# Designing a nanobody against dephospho-CoA kinase

Target, dephospho-CoA kinase from the Bacteroidota/Chlorobiota group: MGVTGGIGSGKSLVCSLFQKLDVPVLSADDIAKDLMTNDAGLRKALVRLLGSETYLPDGSLNRKVIAEKIFSAPALQKKVNALVHPKVTLEIERRMNALDGHSPYVIVEAALMYEAGLDALLDAVVVVDAEADVRIQRVMERDHTTRADVMKRMDAQWSNKRKIQEAEYVLRNDGSIRELGHNVRFLHTLFTNIAQQEPA

Starting nanobody, numbered sequentially along its chain: EVQLVESGGGLVQTGDSLRLSCAASGSDSEIFVMAWFRQAPGKQRELVARVTLTGRTKYADFAKVRFTISRDTAKQTVYLQMSSLRPEDTAVYYCAVYVGSDRYWGQGTQVTVSS

Predicted starting complex, target first:
Amino acid sequence: MGVTGGIGSGKSLVCSLFQKLDVPVLSADDIAKDLMTNDAGLRKALVRLLGSETYLPDGSLNRKVIAEKIFSAPALQKKVNALVHPKVTLEIERRMNALDGHSPYVIVEAALMYEAGLDALLDAVVVVDAEADVRIQRVMERDHTTRADVMKRMDAQWSNKRKIQEAEYVLRNDGSIRELGHNVRFLHTLFTNIAQQEPA
Amino acid sequence: EVQLVESGGGLVQTGDSLRLSCAASGSDSEIFVMAWFRQAPGKQRELVARVTLTGRTKYADFAKVRFTISRDTAKQTVYLQMSSLRPEDTAVYYCAVYVGSDRYWGQGTQVTVSS
Repeated sequence: MGVTGGIGSGKSLVCSLFQKLDVPVLSADDIAKDLMTNDAGLRKALVRLLGSETYLPDGSLNRKVIAEKIFSAPALQKKVNALVHPKVTLEIERRMNALDGHSPYVIVEAALMYEAGLDALLDAVVVVDAEADVRIQRVMERDHTTRADVMKRMDAQWSNKRKIQEAEYVLRNDGSIRELGHNVRFLHTLFTNIAQQEPA
Repeated sequence: EVQLVESGGGLVQTGDSLRLSCAASGSDSEIFVMAWFRQAPGKQRELVARVTLTGRTKYADFAKVRFTISRDTAKQTVYLQMSSLRPEDTAVYYCAVYVGSDRYWGQGTQVTVSS
């Protein structure tokens, strides 16, 4: 199962509620960061493509330099994605396979699920949705930033309307955490039942 | 340039079986998902089944019992074994492959099931 949603929708809160129900959650963004930092082959390929300043002296990612180089060069961004995406995809599948038999289902969480084509690996997708003004306010408070900056970040993603049209499930996060908790428990029961009806 | 060549379509009778195959070539990157879609006249193209690089499958409800998808990663080939065919299975069957976020389509192979 996949979980996605636009910036400020509350995707992380939804994932934490599933974790409290003992559902494994795989973060595609965290896996990407781990691979870019720790996979020797990917490190060499990224240095070859972006230069040695891609990594700081301590070996960690130089995220500012990577962002600067990609921002001004769409062709370069495509080349970076072509190096990273296959390894993230394979690692997600490897982790899903390792979790077979330990949980009825697994959550794969990604902000850019459809944009990266990760939905193709999954049985279904849940879109976490909230009103645009609610999402903007949440991000402004969380990141200590301006409305204009949040709106720029929102424009870089698929709209929530587009994501909802593609998804099998929609989870509203405009109300109380209690209401959200009830809806997460409902989906948990549903997904557990679906998994038990799908023989190997 | 990814190129897809479908084969195995044809005219059969109700209750017959067919095996479709699709060979992919020209991909510089690993193909993570291989899929079959179908499109009947006047209808939208719909997923039949897909299989991932590690063998994870997904089937449409109409296909779960009667159809089996498989792949041979060494040959970059995907198969669709169709059993107990019905007239409503009549469609053009399309192979699709996913390389990164990009999806590539074959030209399709006609399957016609007579009553």

Every structure and outcome here is a computer prediction, with nothing measured in a lab.

## The CDR3 and CDR2 loops

Would the G100I variant bind more weakly than the starting design, or more strongly? More weakly, the prediction says. In CDR3, the binder's G100 only grazes target A116, whereas isoleucine packs against target H85 and P86. Added contact does not help, perhaps because a residue that branches so near the backbone restricts the loop.

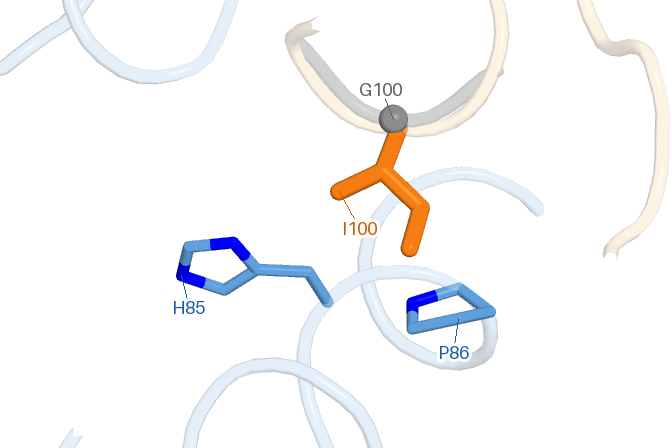
G100I beside target H85 and P86, with the old side chain gray, the new one orange and target residues blue. Throughout, dashed lines are the polar contacts of just the one model drawn; only those that persist from model to model count as bonds in the text.

Will the target be bound less tightly after R56S? Yes, far less tightly, by prediction. This CDR2 arginine lies against target M96, hydrogen-bonds to N97 and forms a salt bridge with D100. Serine is short and uncharged, so it probably cannot replace those contacts, and no reliable binding pose emerges.

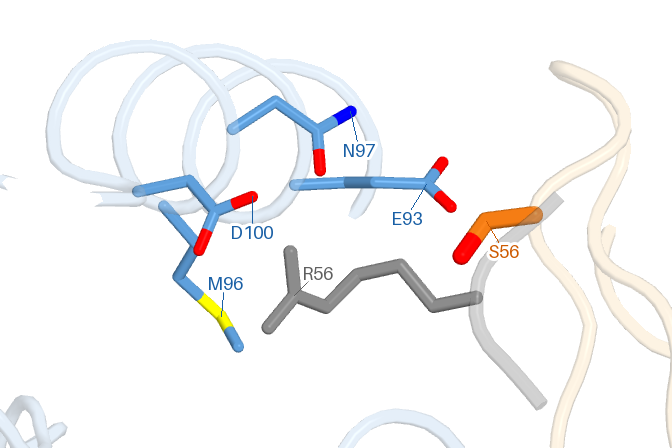
R56S with target E93, M96, N97 and D100.

If we introduce L53Q, should we expect the binder to improve? Yes, an improvement is expected. At this CDR2 position, leucine brushes target L90 and E93, and glutamine brushes those and T89. Meanwhile, the binder's F32 shifts from target P86 and L90 to H85, A120 and L121. The benefit may come from that repacking, since glutamine itself touches so little. This design becomes the current lead.

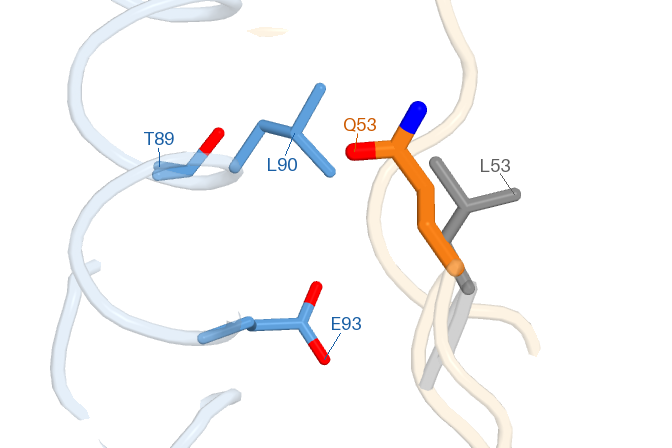
L53Q with target T89, L90 and E93.

## Around target H85, L121 and D123

Where does F32H stand relative to the current lead? Behind it in predicted binding. The CDR1 phenylalanine contacts target H85, T89, A120 and L121, but histidine keeps only T89. A backbone hydrogen bond that the lead's G100 makes to target H85 also disappears. The smaller, more polar ring seems a poor fit for this partly hydrophobic patch.

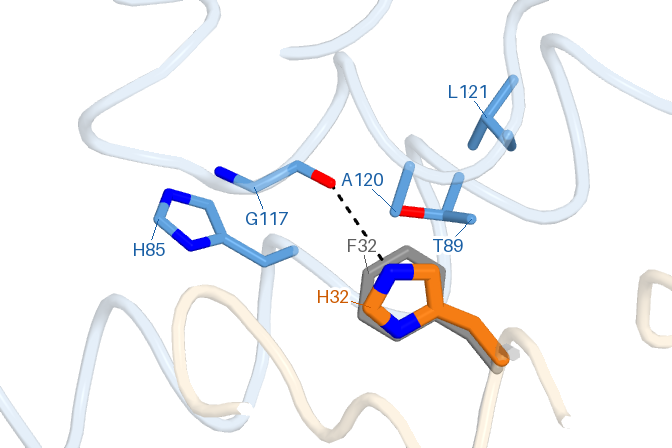
F32H with target H85, T89, G117, A120 and L121.

What is the binding outcome of K58N? A large predicted reduction. In CDR2, K58 rests against target D123 and hydrogen-bonds to its backbone. With asparagine, the complex cannot be modelled with confidence. Lysine's reach and positive charge probably suit this acidic area, which also includes target E168.

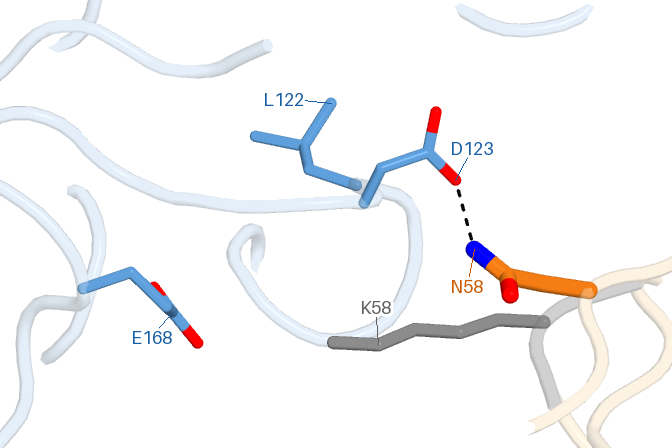
K58N with target L122, D123 and E168.

Does S101G make the binder bind better? No, predicted binding stays about the same. The CDR3 serine packs against target A116, while glycine only skims H85, E115, A116 and G117. The binder's F32 also loses target A120. The serine side chain appears dispensable, but the current lead keeps it.

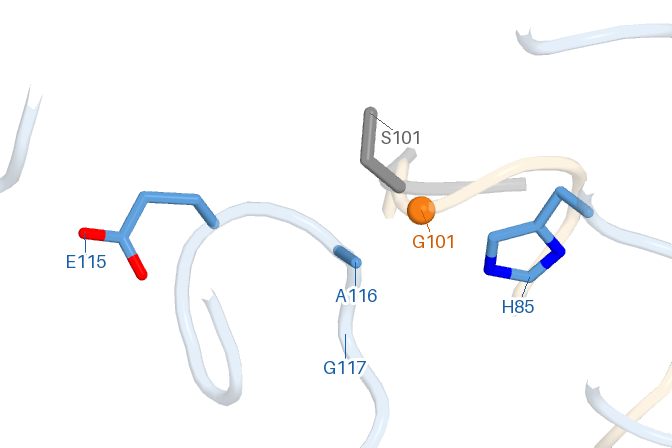
S101G with target H85, E115, A116 and G117.

Would T52W bind more weakly than the current lead, or more strongly? Far more weakly, most likely, as no convincing pose is predicted. T52 in CDR2 fits against target E93 and L121 and hydrogen-bonds to E93. Tryptophan removes the hydroxyl and is probably too bulky for the space.

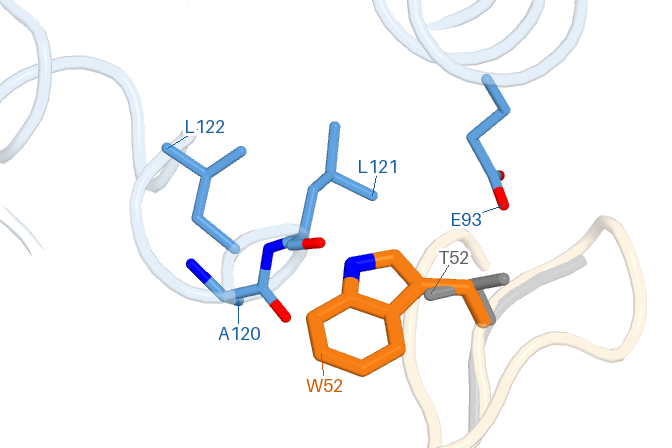
T52W laid onto the earlier design's pose, with target E93, A120, L121 and L122.

Will the target be held less tightly after F32L? Yes, much less tightly in the prediction. Like histidine, leucine retains target T89 but loses H85, A120 and L121, and the bond from binder G100 to target H85 goes again. Hydrophobicity alone seems insufficient, and a broad aromatic ring may be needed to span the patch.

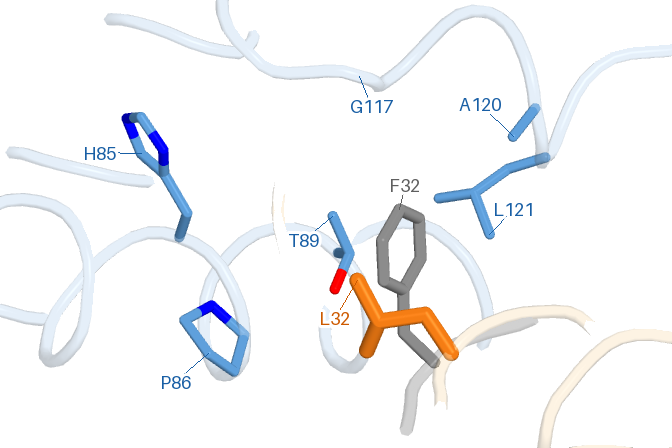
F32L with target H85, P86, T89, G117, A120 and L121.

## The CDR2 polar contacts and neighboring loops

Should we expect R50K/T52V/Y98W to improve the binder? No, expect a steep decline, with no dependable pose. In CDR2, R50 hydrogen-bonds to the backbone of target A120, L121 and L122 and forms a salt bridge with D123. Lysine keeps the charge but has fewer hydrogen-bond donors. Valine lacks the hydroxyl that T52 offers target E93, and tryptophan enlarges the CDR3 ring resting on target A120. Any of these mutations could be responsible.

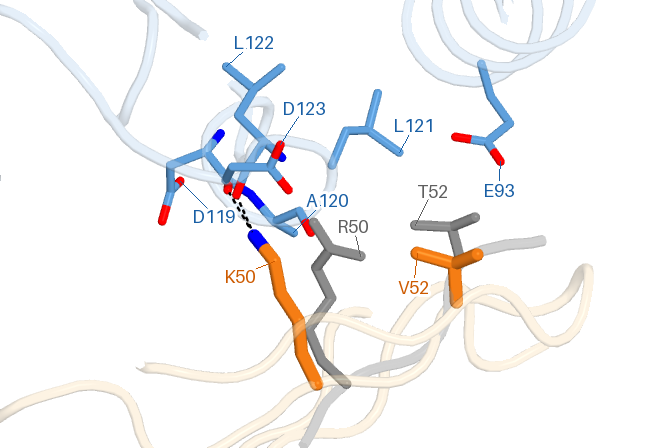
R50K and T52V with target E93, D119, A120, L121, L122 and D123.

Where does R56A stand against the current lead? Far behind in predicted binding, with its placement on the target uncertain. Alanine can supply neither the hydrogen bond to target N97 nor the salt bridge to D100, and offers M96 little surface. Together with R56S, this suggests that arginine's length and charge matter.

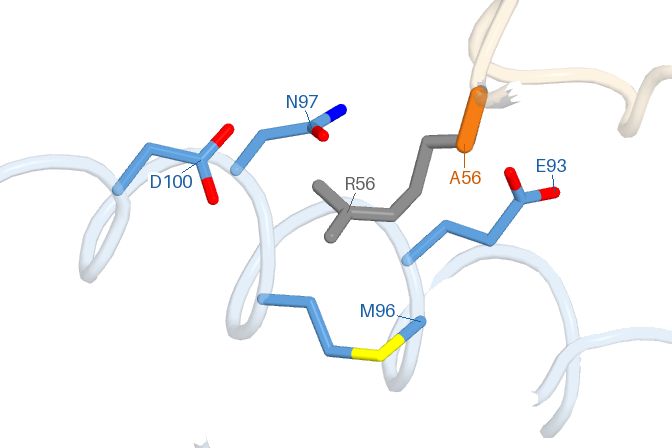
R56A laid onto the earlier design's pose, with target E93, M96, N97 and D100.

What does G100M do to binding? No meaningful shift is predicted. Glycine's backbone hydrogen bond to target H85 gives way to methionine packing against N81, A82 and H85, possibly an even trade. Unlike isoleucine, methionine is unbranched, which may explain why it is tolerated. The current lead is unchanged.

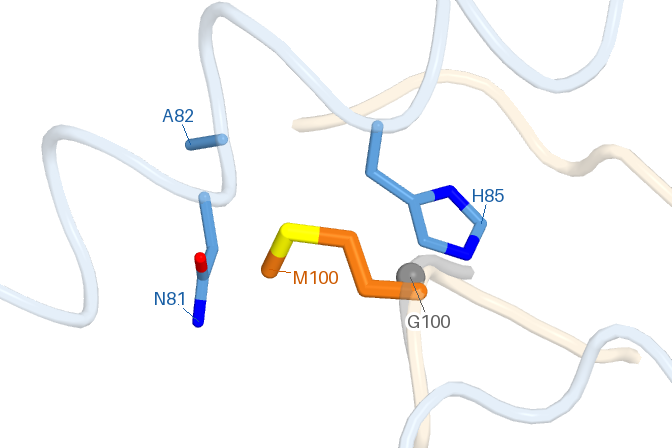
G100M with target N81, A82 and H85.

Does S29M/K58F/G100E strengthen binding? No, it is predicted to bind worse. Binder position 29 in CDR1 grazes target A82 with either side chain. F58 still lies against target D123 but loses the backbone hydrogen bond. E100 gives up the bond to target H85, bonding instead to the A82 backbone and packing against both.

Elsewhere, binder E30 gains contact with target P86, while binder R50 loses its bond to target L121 and its salt bridge with D123. Disruption around D123 is a plausible cause, though no single mutation can be blamed.

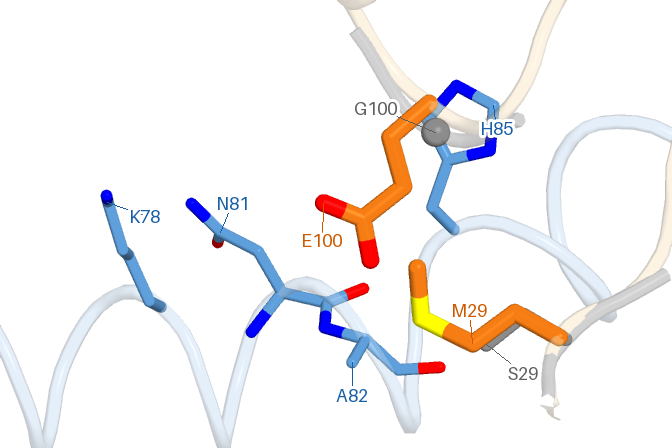
G100E and S29M with target K78, N81, A82 and H85.

Would T52D/T54I/S101G bind more weakly or more strongly than the current lead? Much more weakly, most likely, since no trustworthy pose is computed. Both CDR2 threonines hydrogen-bond to target E93, and T54 also bonds to target N97. Aspartate would put a negative charge beside E93, and isoleucine has no hydroxyl. S101G alone made little difference, so suspicion falls on the other two mutations, separately or together.

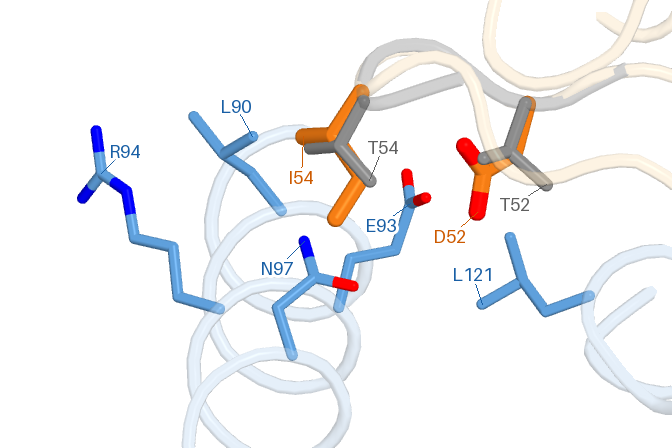
T54I and T52D laid onto the earlier design's pose, with target L90, E93, R94, N97 and L121.

## Along the target helix from N81 to L90

Will the target be bound less tightly after E30P/G100N/S101G? No, more tightly, according to the prediction. In CDR1, E30 has no lasting target contact, whereas proline settles against target P86. N100 packs against target A82 and its backbone bonds to N81, while G101 takes over the backbone bond to H85 from binder position 100. Binder Q53 now packs against target L90, and binder F32 loses target A120.

Proline may steady CDR1 while glycine lets CDR3 adjust, but the gain belongs to the set. All three mutations carry forward into the current lead.

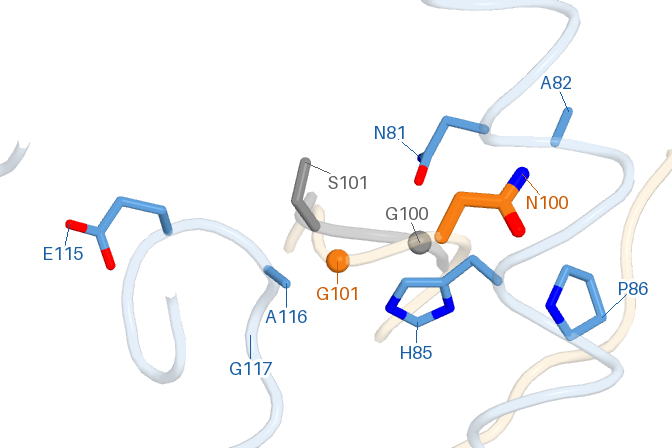
G100N and S101G with target N81, A82, H85, P86, E115, A116 and G117.

If we introduce Q53Y, should we expect an improvement? No, expect a sharp decline. Both side chains contact target L90, but with tyrosine, binder F32 leaves target H85 and L121 for P86 and L90, and binder P30 loses target P86. F32 sat similarly when position 53 was leucine, suggesting that a bulky, hydrophobic residue here favors a poorer CDR1 placement.

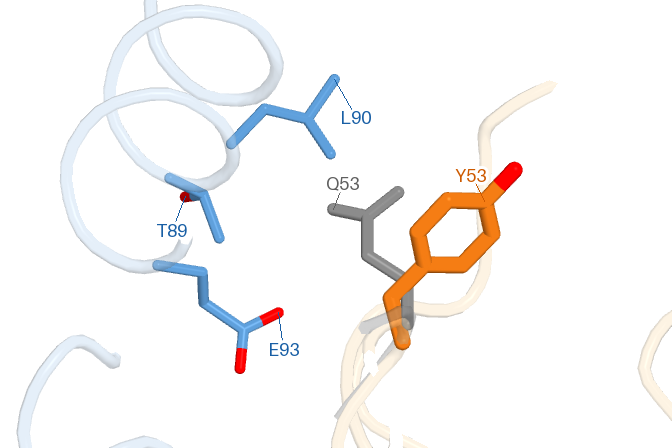
Q53Y with target T89, L90 and E93.

Where does F32Y stand relative to the current lead? Ahead in predicted binding. Tyrosine preserves the ring's contacts with target H85, T89 and L121 and adds a hydrogen bond to the backbone of target G117. Its hydroxyl likely anchors a ring that already fits, and the mutation is kept.

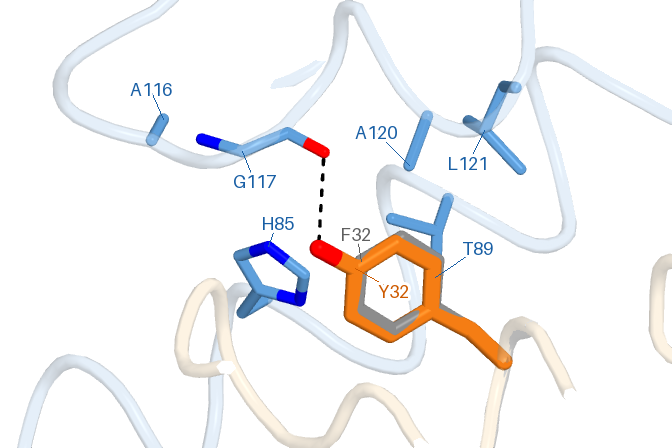
F32Y with target H85, T89, A116, G117, A120 and L121.

## What this target wants from a binder

The best design carries E30P/F32Y/L53Q/G100N/S101G and is predicted to bind far better than the start, with a confidently modelled interface.

Its sequence is: EVQLVESGGGLVQTGDSLRLSCAASGSDSPIYVMAWFRQAPGKQRELVARVTQTGRTKYADFAKVRFTISRDTAKQTVYLQMSSLRPEDTAVYYCAVYVNGDRYWGQGTQVTVSS

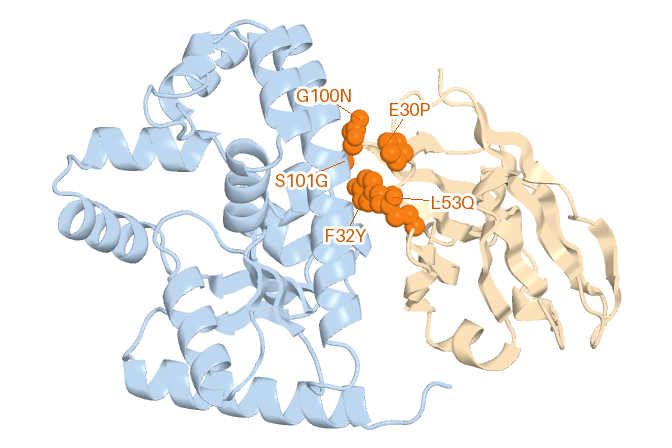
The whole final complex, with the target pale blue, the binder pale orange and side chains that differ from the start as orange spheres.

The predictions favor preserving the polar contacts of CDR2. Long, positive side chains meet the target's acids: R56 pairs with target D100, R50 with target D123, and K58 with target E168. The small hydroxyl-bearing T52 and T54 bond to target E93. The evidence is most direct for binder positions 52, 56 and 58, since 50 and 54 changed only in combinations.

At binder position 32, they favor a large aromatic ring, ideally tyrosine, spanning target H85, T89 and L121, with glutamine nearby at binder position 53. Binder V33 and Y98 cover target A120. P30, N100 and G101 are favored as a set along the target's N81 to P86 stretch.

The predictions argue against shortening binder R56 or K58, putting bulky rings at 52 or 53, using histidine or leucine at 32, and placing isoleucine at 100. Extra packing alone is no guarantee of better predicted binding.